Client: The target is the MrpR N-terminal core-binding domain-containing protein from Bacillaceae, possibly just one domain of it: MYNETIKKKYLNNNKNALEKLFSLSSHYEEMYKTDLCDFNLTQFKIFISETRNKSKEDLFATVDSINDYVDWSIREGIKKSNINPLAILDEEWMDDFF

The starting design is an antibody Fv: VH: QVQLQESGPGLVKPSETLSLTCTVSGGSIDDDDFELGWIRQPPGKGLEWIGSIFLGDYTKYNPSLKSRVTISVDTSKNQFSLKMNSMTAADTAVYYCARVQFYTGGGSSYTSRFYFDYWGQGTLVTVSS VL: QSALTQPPSVSGAPGQRVAISCTGSSANNYGRYRVHWYQQLPRTAPKLLIYGNDERPSGVPDRFSGSQSGTSASLVITGLQPEDEADYFCQSSERYKPAGVFGTGTKVTVL

In silico complex, binder last:
Amino acid sequence: MYNETIKKKYLNNNKNALEKLFSLSSHYEEMYKTDLCDFNLTQFKIFISETRNKSKEDLFATVDSINDYVDWSIREGIKKSNINPLAILDEEWMDDFF
Amino acid sequence: QVQLQESGPGLVKPSETLSLTCTVSGGSIDDDDFELGWIRQPPGKGLEWIGSIFLGDYTKYNPSLKSRVTISVDTSKNQFSLKMNSMTAADTAVYYCARVQFYTGGGSSYTSRFYFDYWGQGTLVTVSS
Amino acid sequence: QSALTQPPSVSGAPGQRVAISCTGSSANNYGRYRVHWYQQLPRTAPKLLIYGNDERPSGVPDRFSGSQSGTSASLVITGLQPEDEADYFCQSSERYKPAGVFGTGTKVTVL
């Protein structure tokens, strides 16, 4: 798990968070040398397309989970920027994953 | 600390193109923290969102205006611009630029993220023959 | 685009309490959406008053409060002051939509 201490802090404070998400993101975080909370929009697009969502509903749930971690990281002062790139997504952007 | 100032013509003829500029001072639009939008208000009426630019190049527009609106950024001049084609009398309004902020209060169910935490003074644009 | 309906006007005497409702259309998403509020003093730009239903920016007095319940949001002004005479707008957006929707506006008159 990339940045294990930070991610464990998140998981302890967020009962509905998906630990599986951090297991999947770890490969990309090592590749980019960047925590998931600091991914740019291109890095998010690549990661999200690799989560292999089979429906729009599943995609929304995946994106919501990532959003929650990034928003938490902003509130905790962990993320360097106070901008969550996923907050600009709309249904048109989401359609590109299908 | 951060200042937003709209500039442009106060009078536009029908069918012509409006061009407005919002100049940012006390901060840089190249910073991650600067997301900007345009909002207008016809005299004595309510507020209408025109469009916003995010992450330097990701633009979204009000669907009712999308066909005639272009928003752009010039980071070297710290400027945020609005171009609106085919102006009519119905487009007479005060035009504001505003900083977009994102609500980060948590939870997967939070979807109303955009709010406008800082506004320019506005500029009146009159469309008249 | 869905309208957010506000009463056209409310009034109160100094020191009184006034409330402004913000009600969405039949597609009820307010249980999952946040409402933001703006004050517009005469001949000035709007100013952020409340965000995220109930959060006050620095410098906004605590006599302004916001809440959300079911299909409706509310802005409450207690201890009404003459300088509160202004137009008030709510604003919200749906999940994964590109734009916010502003409410129809409410004029607060101080008697």
């Amino acid at each position: 798990m990339y940045n294990e201490t930070i991610k464990k802090k998140y998981l302890n404070n967020n009962k509905n968070a998906l630990e599986k998400l951090f297991s999947l993101s770890s490969h990309y975080e090592e590749m980019y040398k960047t925590d998931l909370c600091d991914f740019n929009l291109t890095q998010f697009k690549i990661f999200i397309s690799e989560t292999r969502n089979k429906s729009k509903e599943d995609l929304f749930a995946t994106v919501d989970s990532i959003n929650d971690y990034v928003d938490w990281s902003i509130r905790e002062g962990i993320k360097k920027s106070n901008i969550n790139p996923l907050a600009i997504l709309d249904e048109e952007w989401m359609d590109d994953f299908f | 600390q951060v200042q937003l100032q709209e500039s442009g013509p106060g009078l536009v003829k029908p069918s012509e193109t409006l061009s407005l500029t919002c100049t940012v001072s006390g901060g840089s639009i190249d910073d991650d923290d600067f997301e900007l939008g345009w909002i207008r208000q016809p005299p004595g009426k309510g507020l209408e969102w025109i469009g916003s630019i995010f992450l330097g190049d990701y633009t979204k527009y009000n669907p009712s205006l999308k066909s005639r609106v272009t928003i752009s950024v010039d980071t070297s001049k710290n400027q945020f611009s609005l171009k609106m084609n085919s102006m009519t009398a119905a487009d007479t309004a005060v035009y504001y630029c505003a900083r977009v902020q994102f609500y980060t209060g948590g939870g997967s169910s939070y979807t109303s993220r955009f709010y406008f935490d800082y506004w320019g003074q506005g500029t009146l644009v009159t469309v008249s023959s | 685009q869905s309208a957010l309906t506000q009463p056209p006007s409310v009034s109160g005497a100094p020191g009184q309490r006034v409330a402004i409702s913000c009600t969405g259309s039949s597609a009820n998403n307010y249980g999952r959406y946040r409402v933001h509020w703006y004050q517009q003093l005469p001949r000035t730009a709007p100013k952020l008053l409340i965000y995220g239903n109930d959060e006050r920016p620095s410098g906004v007095p605590d006599r302004f409060s916001g809440s959300q319940s079911g299909t409706s949001a509310s802005l409450v002004i207690t201890g009404l002051q003459p300088e509160d005479e202004a137009d008030y707008f709510c604003q919200s957006s749906e999940r994964y939509k590109p734009a916010g929707v502003f409410g129809t506006g409410t004029k607060v008159t101080v008697l």

How does it sit?

Consultant: All structures and binding effects here are computed, not measured. Numbering is sequential along each chain; binder residues carry VH or VL, and unlabelled ones are the target's.

VH Phe54, VH Tyr58, VH Phe102 and VH Phe114 cover a hydrophobic patch made of Ile83, Ala87 and Ile88. VL Tyr96 lies against Phe60, Val63 and Met94. Salt bridges join VH Lys60 to Asp90, VH Arg113 to Asp71, VL Arg95 to Asp64 and VL Lys97 to Glu91.

Client: What does VH D33M/R113P do? VH Asp33 grazes Ser81 and Ile83, while VH Arg113 pairs with Asp71 and rests on Ala87.

Consultant: Predicted binding is reduced, and no reliable pose emerges. Proline cannot form the salt bridge and may distort CDR-H3, though either mutation could be responsible.

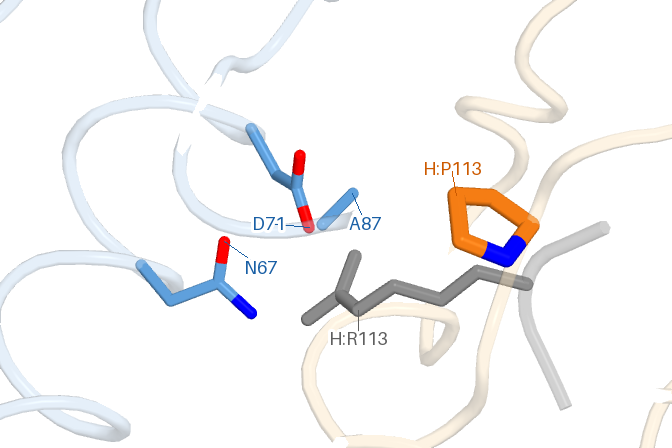
VH R113P is shown by Asn67, Asp71 and Ala87, with the old side chain gray, the new one orange and target residues blue. These views use one predicted model apiece and draw its polar contacts as dashes; the description keeps to bonds found in a majority of the models.

Client: And VH D57E/S112G? Neither original residue keeps steady contact with the target.

Consultant: This mutant is predicted to bind more tightly and becomes the working design. The new residues make no lasting contact either, but VH Tyr110 now meets Asp64 and Asn67, hydrogen-bonding to the Asp64 backbone. The glycine may let CDR-H3 settle differently, although its effect is not isolated.

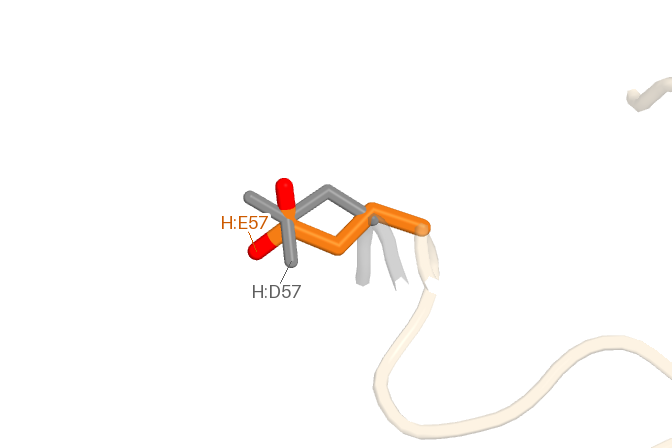
VH D57E is shown with no target residue near enough to draw.

Client: Take VH R113E with VL R95H. VH Arg113 engages Asn67, Asp71 and Ala87; VL Arg95 engages Phe60 and Asp64.

Consultant: Predicted binding is greatly reduced, and the antibody cannot be placed with confidence. Both arginines pair with aspartates, so removing them and adding a negative charge probably turns attraction into repulsion.

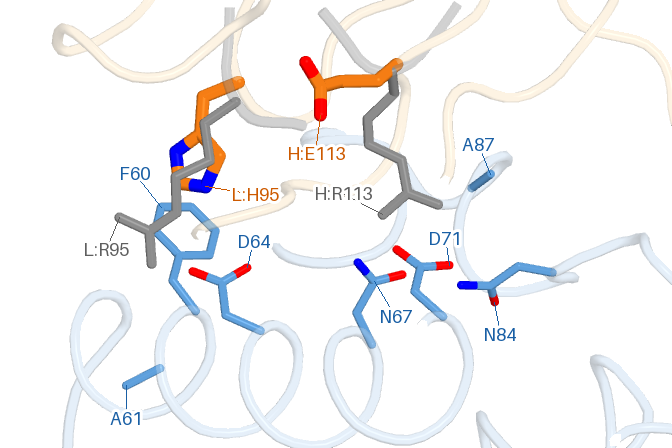
VL R95H and VH R113E appear with target residues including Phe60, Asp64, Asn67 and Asp71.

Client: How about VH F54W/G105Y? VH Phe54 rests on Ile88, and VH Gly105 just brushes Arg75.

Consultant: It is inferior to the working design by the score. The tryptophan keeps Ile88, the tyrosine lies against Arg75, and CDR-H3 gains hydrogen bonds to Asn67 and Asp71. However, VH Thr104 leaves Asp71 and VH Tyr110 leaves Asp64, so the rearrangement may cost more than it gains.

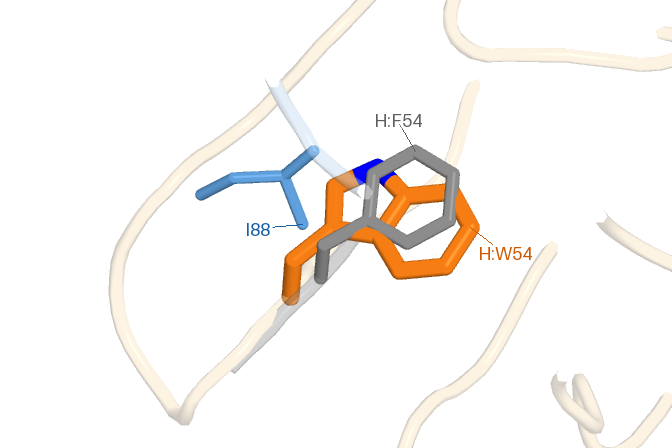
VH F54W is drawn beside target Ile88.

Client: What about VH T104V/G106P? VH Thr104 touches Asp71 and hydrogen-bonds through its backbone to Arg75, which VH Gly106 hardly reaches.

Consultant: Predicted binding is improved, and both mutations are carried forward. The valine keeps the threonine's contacts and adds Ile74, while the proline leans on Arg75. Added nonpolar contact and a stiffer loop plausibly outweigh VH Asp33 losing Ile83 and VH Tyr110 losing Asp68.

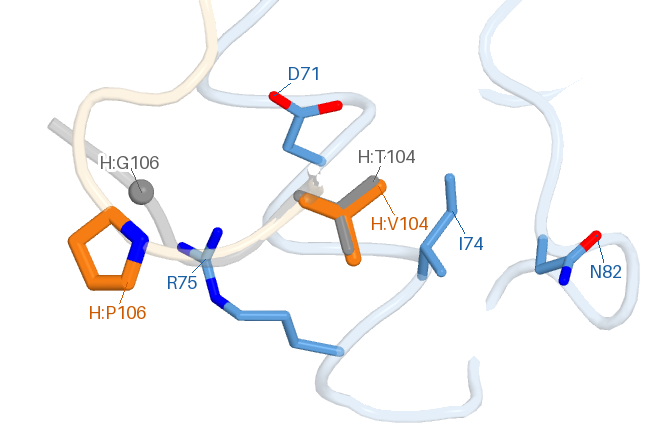
VH T104V/G106P is shown with target Asp71, Ile74, Arg75 and Asn82.

Client: Consider VH G105R with VL Y96K. VH Gly105 skims Arg75. VL Tyr96 contacts Phe60, Val63, Asp90 and Met94, and hydrogen-bonds to Asp64 and the Glu91 backbone.

Consultant: The pair is predicted to impair binding. The pose shifts, the lysine lies against Glu92 instead, and VL Arg95 loses Phe60 and Asp64, though VH Tyr110 finds new hydrophobic contacts. The new arginine still only skims Arg75. Lysine probably cannot replace the ring's broad packing surface.

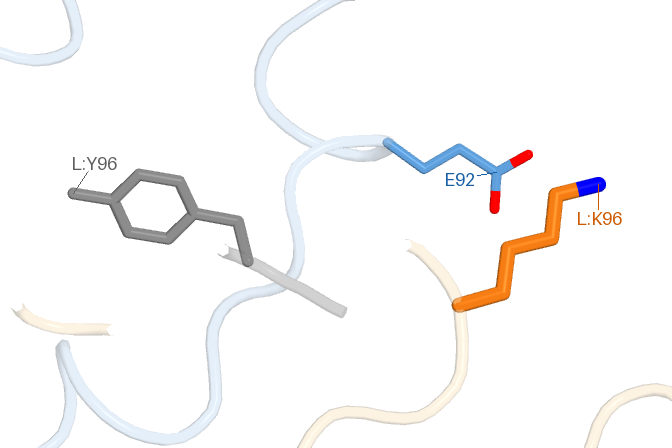
VL Y96K appears near target Glu92, with the old binder overlaid on the new pose.

Client: And VH F54I with VL Y96R, replacing that same tyrosine and the ring on Ile88?

Consultant: This mutant is predicted to bind more weakly. The isoleucine still reaches Ile88, but the arginine keeps only Phe60 and the Glu91 backbone bond. Taken with the lysine result, this suggests that positive charge is no substitute for the tyrosine, even among acidic neighbours.

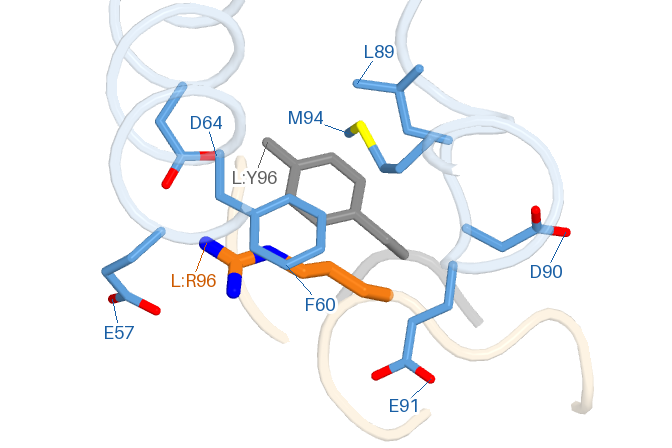
VL Y96R is drawn among target residues including Phe60, Asp64, Glu91 and Met94.

Client: What happens with VH F54Y/R113K? The phenylalanine sits on Ile88; the arginine contacts Asn67, Asp71 and Ala87.

Consultant: Predicted binding is essentially unchanged, so the working design stays. The tyrosine retains Ile88, and the lysine retains Ala87 and the Asp71 salt bridge without the Asn67 hydrogen bond. Positive charge seems to be the main requirement there.

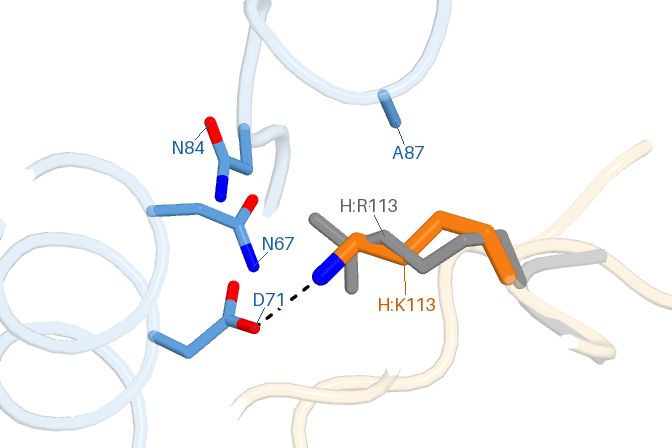
VH R113K is shown with target Asn67, Asp71, Asn84 and Ala87.

Client: How does VH Y58A/V104R fare? VH Tyr58 lies on Ile88, and VH Val104 meets Asp71, Ile74 and Arg75.

Consultant: It is far inferior by the score, with no dependable pose to inspect. Alanine presumably uncovers part of Ile88, while arginine may be too long for the valine's site and repelled by Arg75.

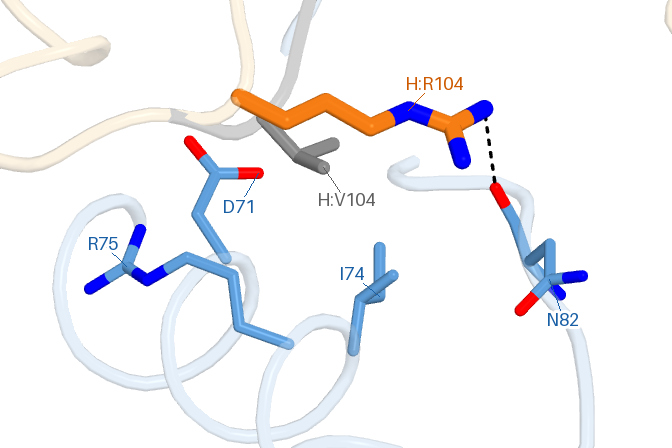
VH V104R appears with target Asp71, Ile74, Arg75 and Asn82.

Client: What of VH K60G with VL Y30L? VH Lys60 pairs with Asp90, and VL Tyr30 grazes Glu91.

Consultant: Predicted binding is sharply reduced. Neither replacement holds on to the target, and VL Tyr96 loses Val63 and its hydrogen bonds to Asp64, while VH Tyr110 picks up Val63 and Met94. The missing salt bridge is a likely cause, though not an isolated one.

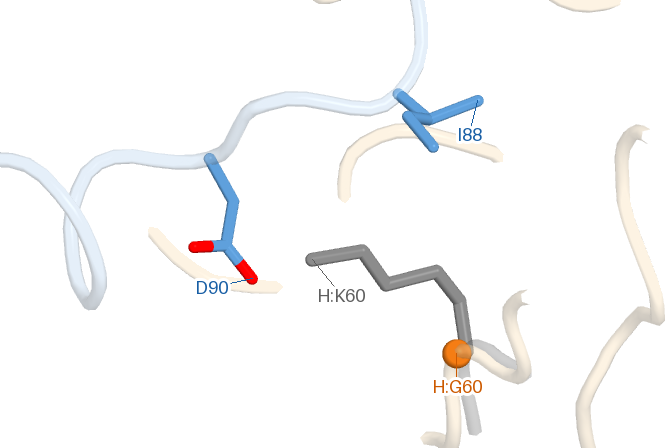
VH K60G is drawn with target Ile88 and Asp90.

Client: And VH D32L/F102W? VH Asp32 brushes Ile83, while VH Phe102 covers Ile83, Ala87 and Ile88.

Consultant: These mutations are predicted to impair binding. The leucine hardly engages Ile83, the tryptophan adds Asn84 to the ring's contacts, and VH Arg113 loses its bond to Asn67. The extra bulk may disturb the loop.

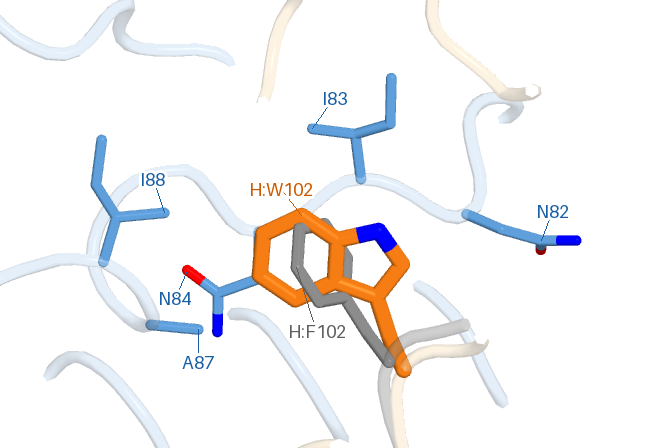
VH F102W is shown by target Asn82, Ile83, Asn84, Ala87 and Ile88.

Client: What about VH F102G with VL Y30R, replacing that same phenylalanine and the tyrosine grazing Glu91?

Consultant: This mutant is superior by the score and becomes the working design. Neither new residue makes a steady contact, so the contacts do not explain the gain. Glycine might relax the loop, or arginine might favor the acidic surface from a distance.

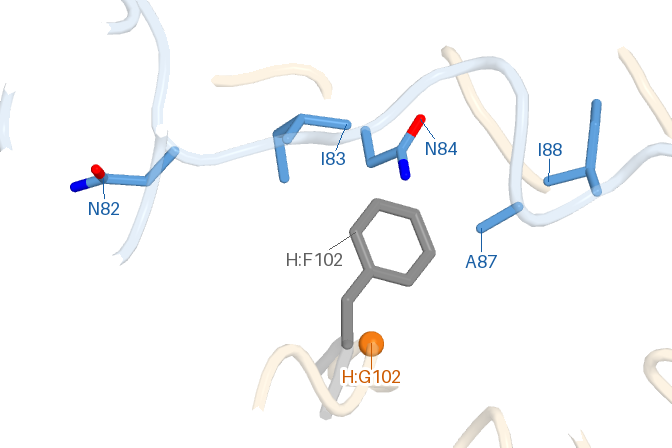
VH F102G is shown by target Asn82, Ile83, Asn84, Ala87 and Ile88.

Client: Take VH Y103N/Y110Q. VH Tyr103 lightly touches Asp71, and VH Tyr110 rests on Asp64.

Consultant: It is predicted to bind much more weakly. In a shifted pose, the asparagine meets Ile83 and the glutamine merely brushes Asp71. VH Val104 loses Asp71 and Arg75, and VH Leu55 leaves Pro85. One or both rings may keep CDR-H3 seated.

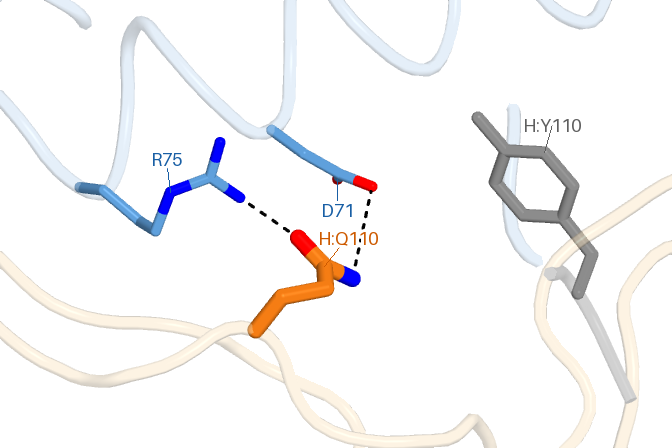
VH Y110Q appears near target Asp71 and Arg75, with the old binder overlaid on the new pose.

Client: How about VH V104R/G105A? Both original backbones hydrogen-bond to Arg75, and the valine lies against Asp71 and Ile74.

Consultant: Predicted binding is greatly reduced. The antibody shifts, the arginine lands on Ile83, the alanine has no steady partner, and both Arg75 bonds disappear. Both mutants with this arginine fare badly, suggesting a site for a compact side chain, although each carries another mutation.

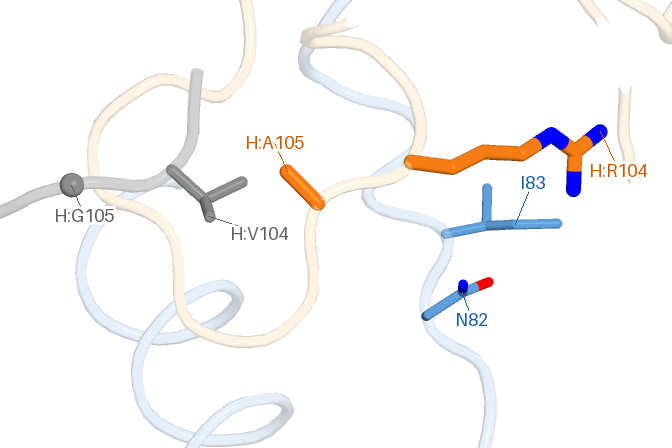
VH V104R/G105A appears near target Asn82 and Ile83, with the old binder overlaid on the new pose.

Client: And VH F54V with VL R95V? VH Phe54 touches Ile88; VL Arg95 lies on Phe60 and pairs with Asp64.

Consultant: The pair is predicted to impair binding severely. VH Val54 still touches Ile88, but VL Val95 has no stable contact. A regained salt bridge from VL Lys97 to Glu91 apparently cannot offset the one lost at Asp64, and the smaller VH side chain may also cost something.

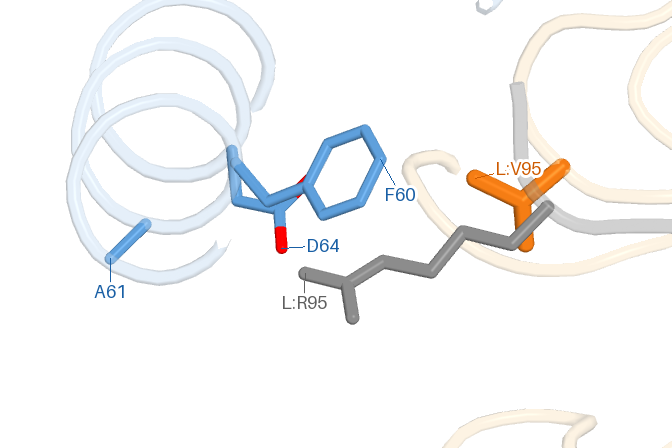
VL R95V is drawn with target Phe60, Ala61 and Asp64.

Client: Which design comes out best?

Consultant: The one carrying VH D57E/F102G/T104V/G106P/S112G and VL Y30R. It is predicted to bind far more tightly than the start, with moderate confidence in the modelled interface: VH: QVQLQESGPGLVKPSETLSLTCTVSGGSIDDDDFELGWIRQPPGKGLEWIGSIFLGEYTKYNPSLKSRVTISVDTSKNQFSLKMNSMTAADTAVYYCARVQGYVGPGSSYTGRFYFDYWGQGTLVTVSS VL: QSALTQPPSVSGAPGQRVAISCTGSSANNRGRYRVHWYQQLPRTAPKLLIYGNDERPSGVPDRFSGSQSGTSASLVITGLQPEDEADYFCQSSERYKPAGVFGTGTKVTVL

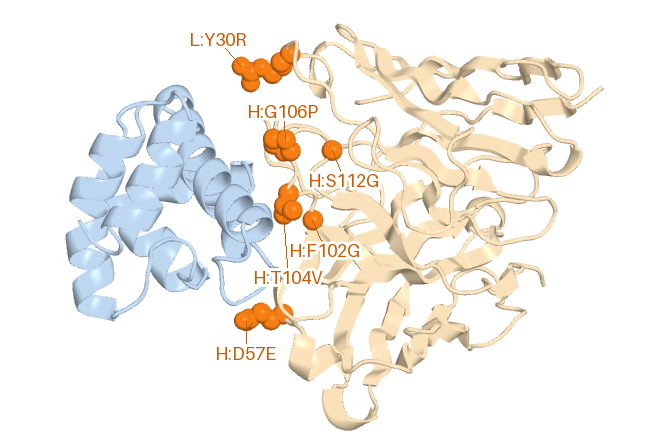
The final complex shows the target in pale blue, the binder in pale orange and side chains that differ from the start as orange spheres.

Client: So what does this target want from a binder?

Consultant: The predictions favor positive charges facing its aspartates: VH Lys60 at Asp90, VL Arg95 at Asp64, and arginine or lysine at VH 113 for Asp71. They also favor aromatic packing, with VL Tyr96 against Phe60, Val63 and Met94, VH Tyr110 on Asp64, and VH Tyr58 plus phenylalanine or tyrosine at VH 54 over Ile88.

CDR-H3 does best with a compact valine at VH 104 beside Ile74, backbone bonds and a proline at Arg75, and glycines at VH 102, 105 and 112. Because the mutations come in pairs, these individual preferences are inferences. The predictions argue against removing or reversing those positive charges, trading the contact tyrosines for small or flexible polar residues, and adding bulk at VH 102, 104 or 105.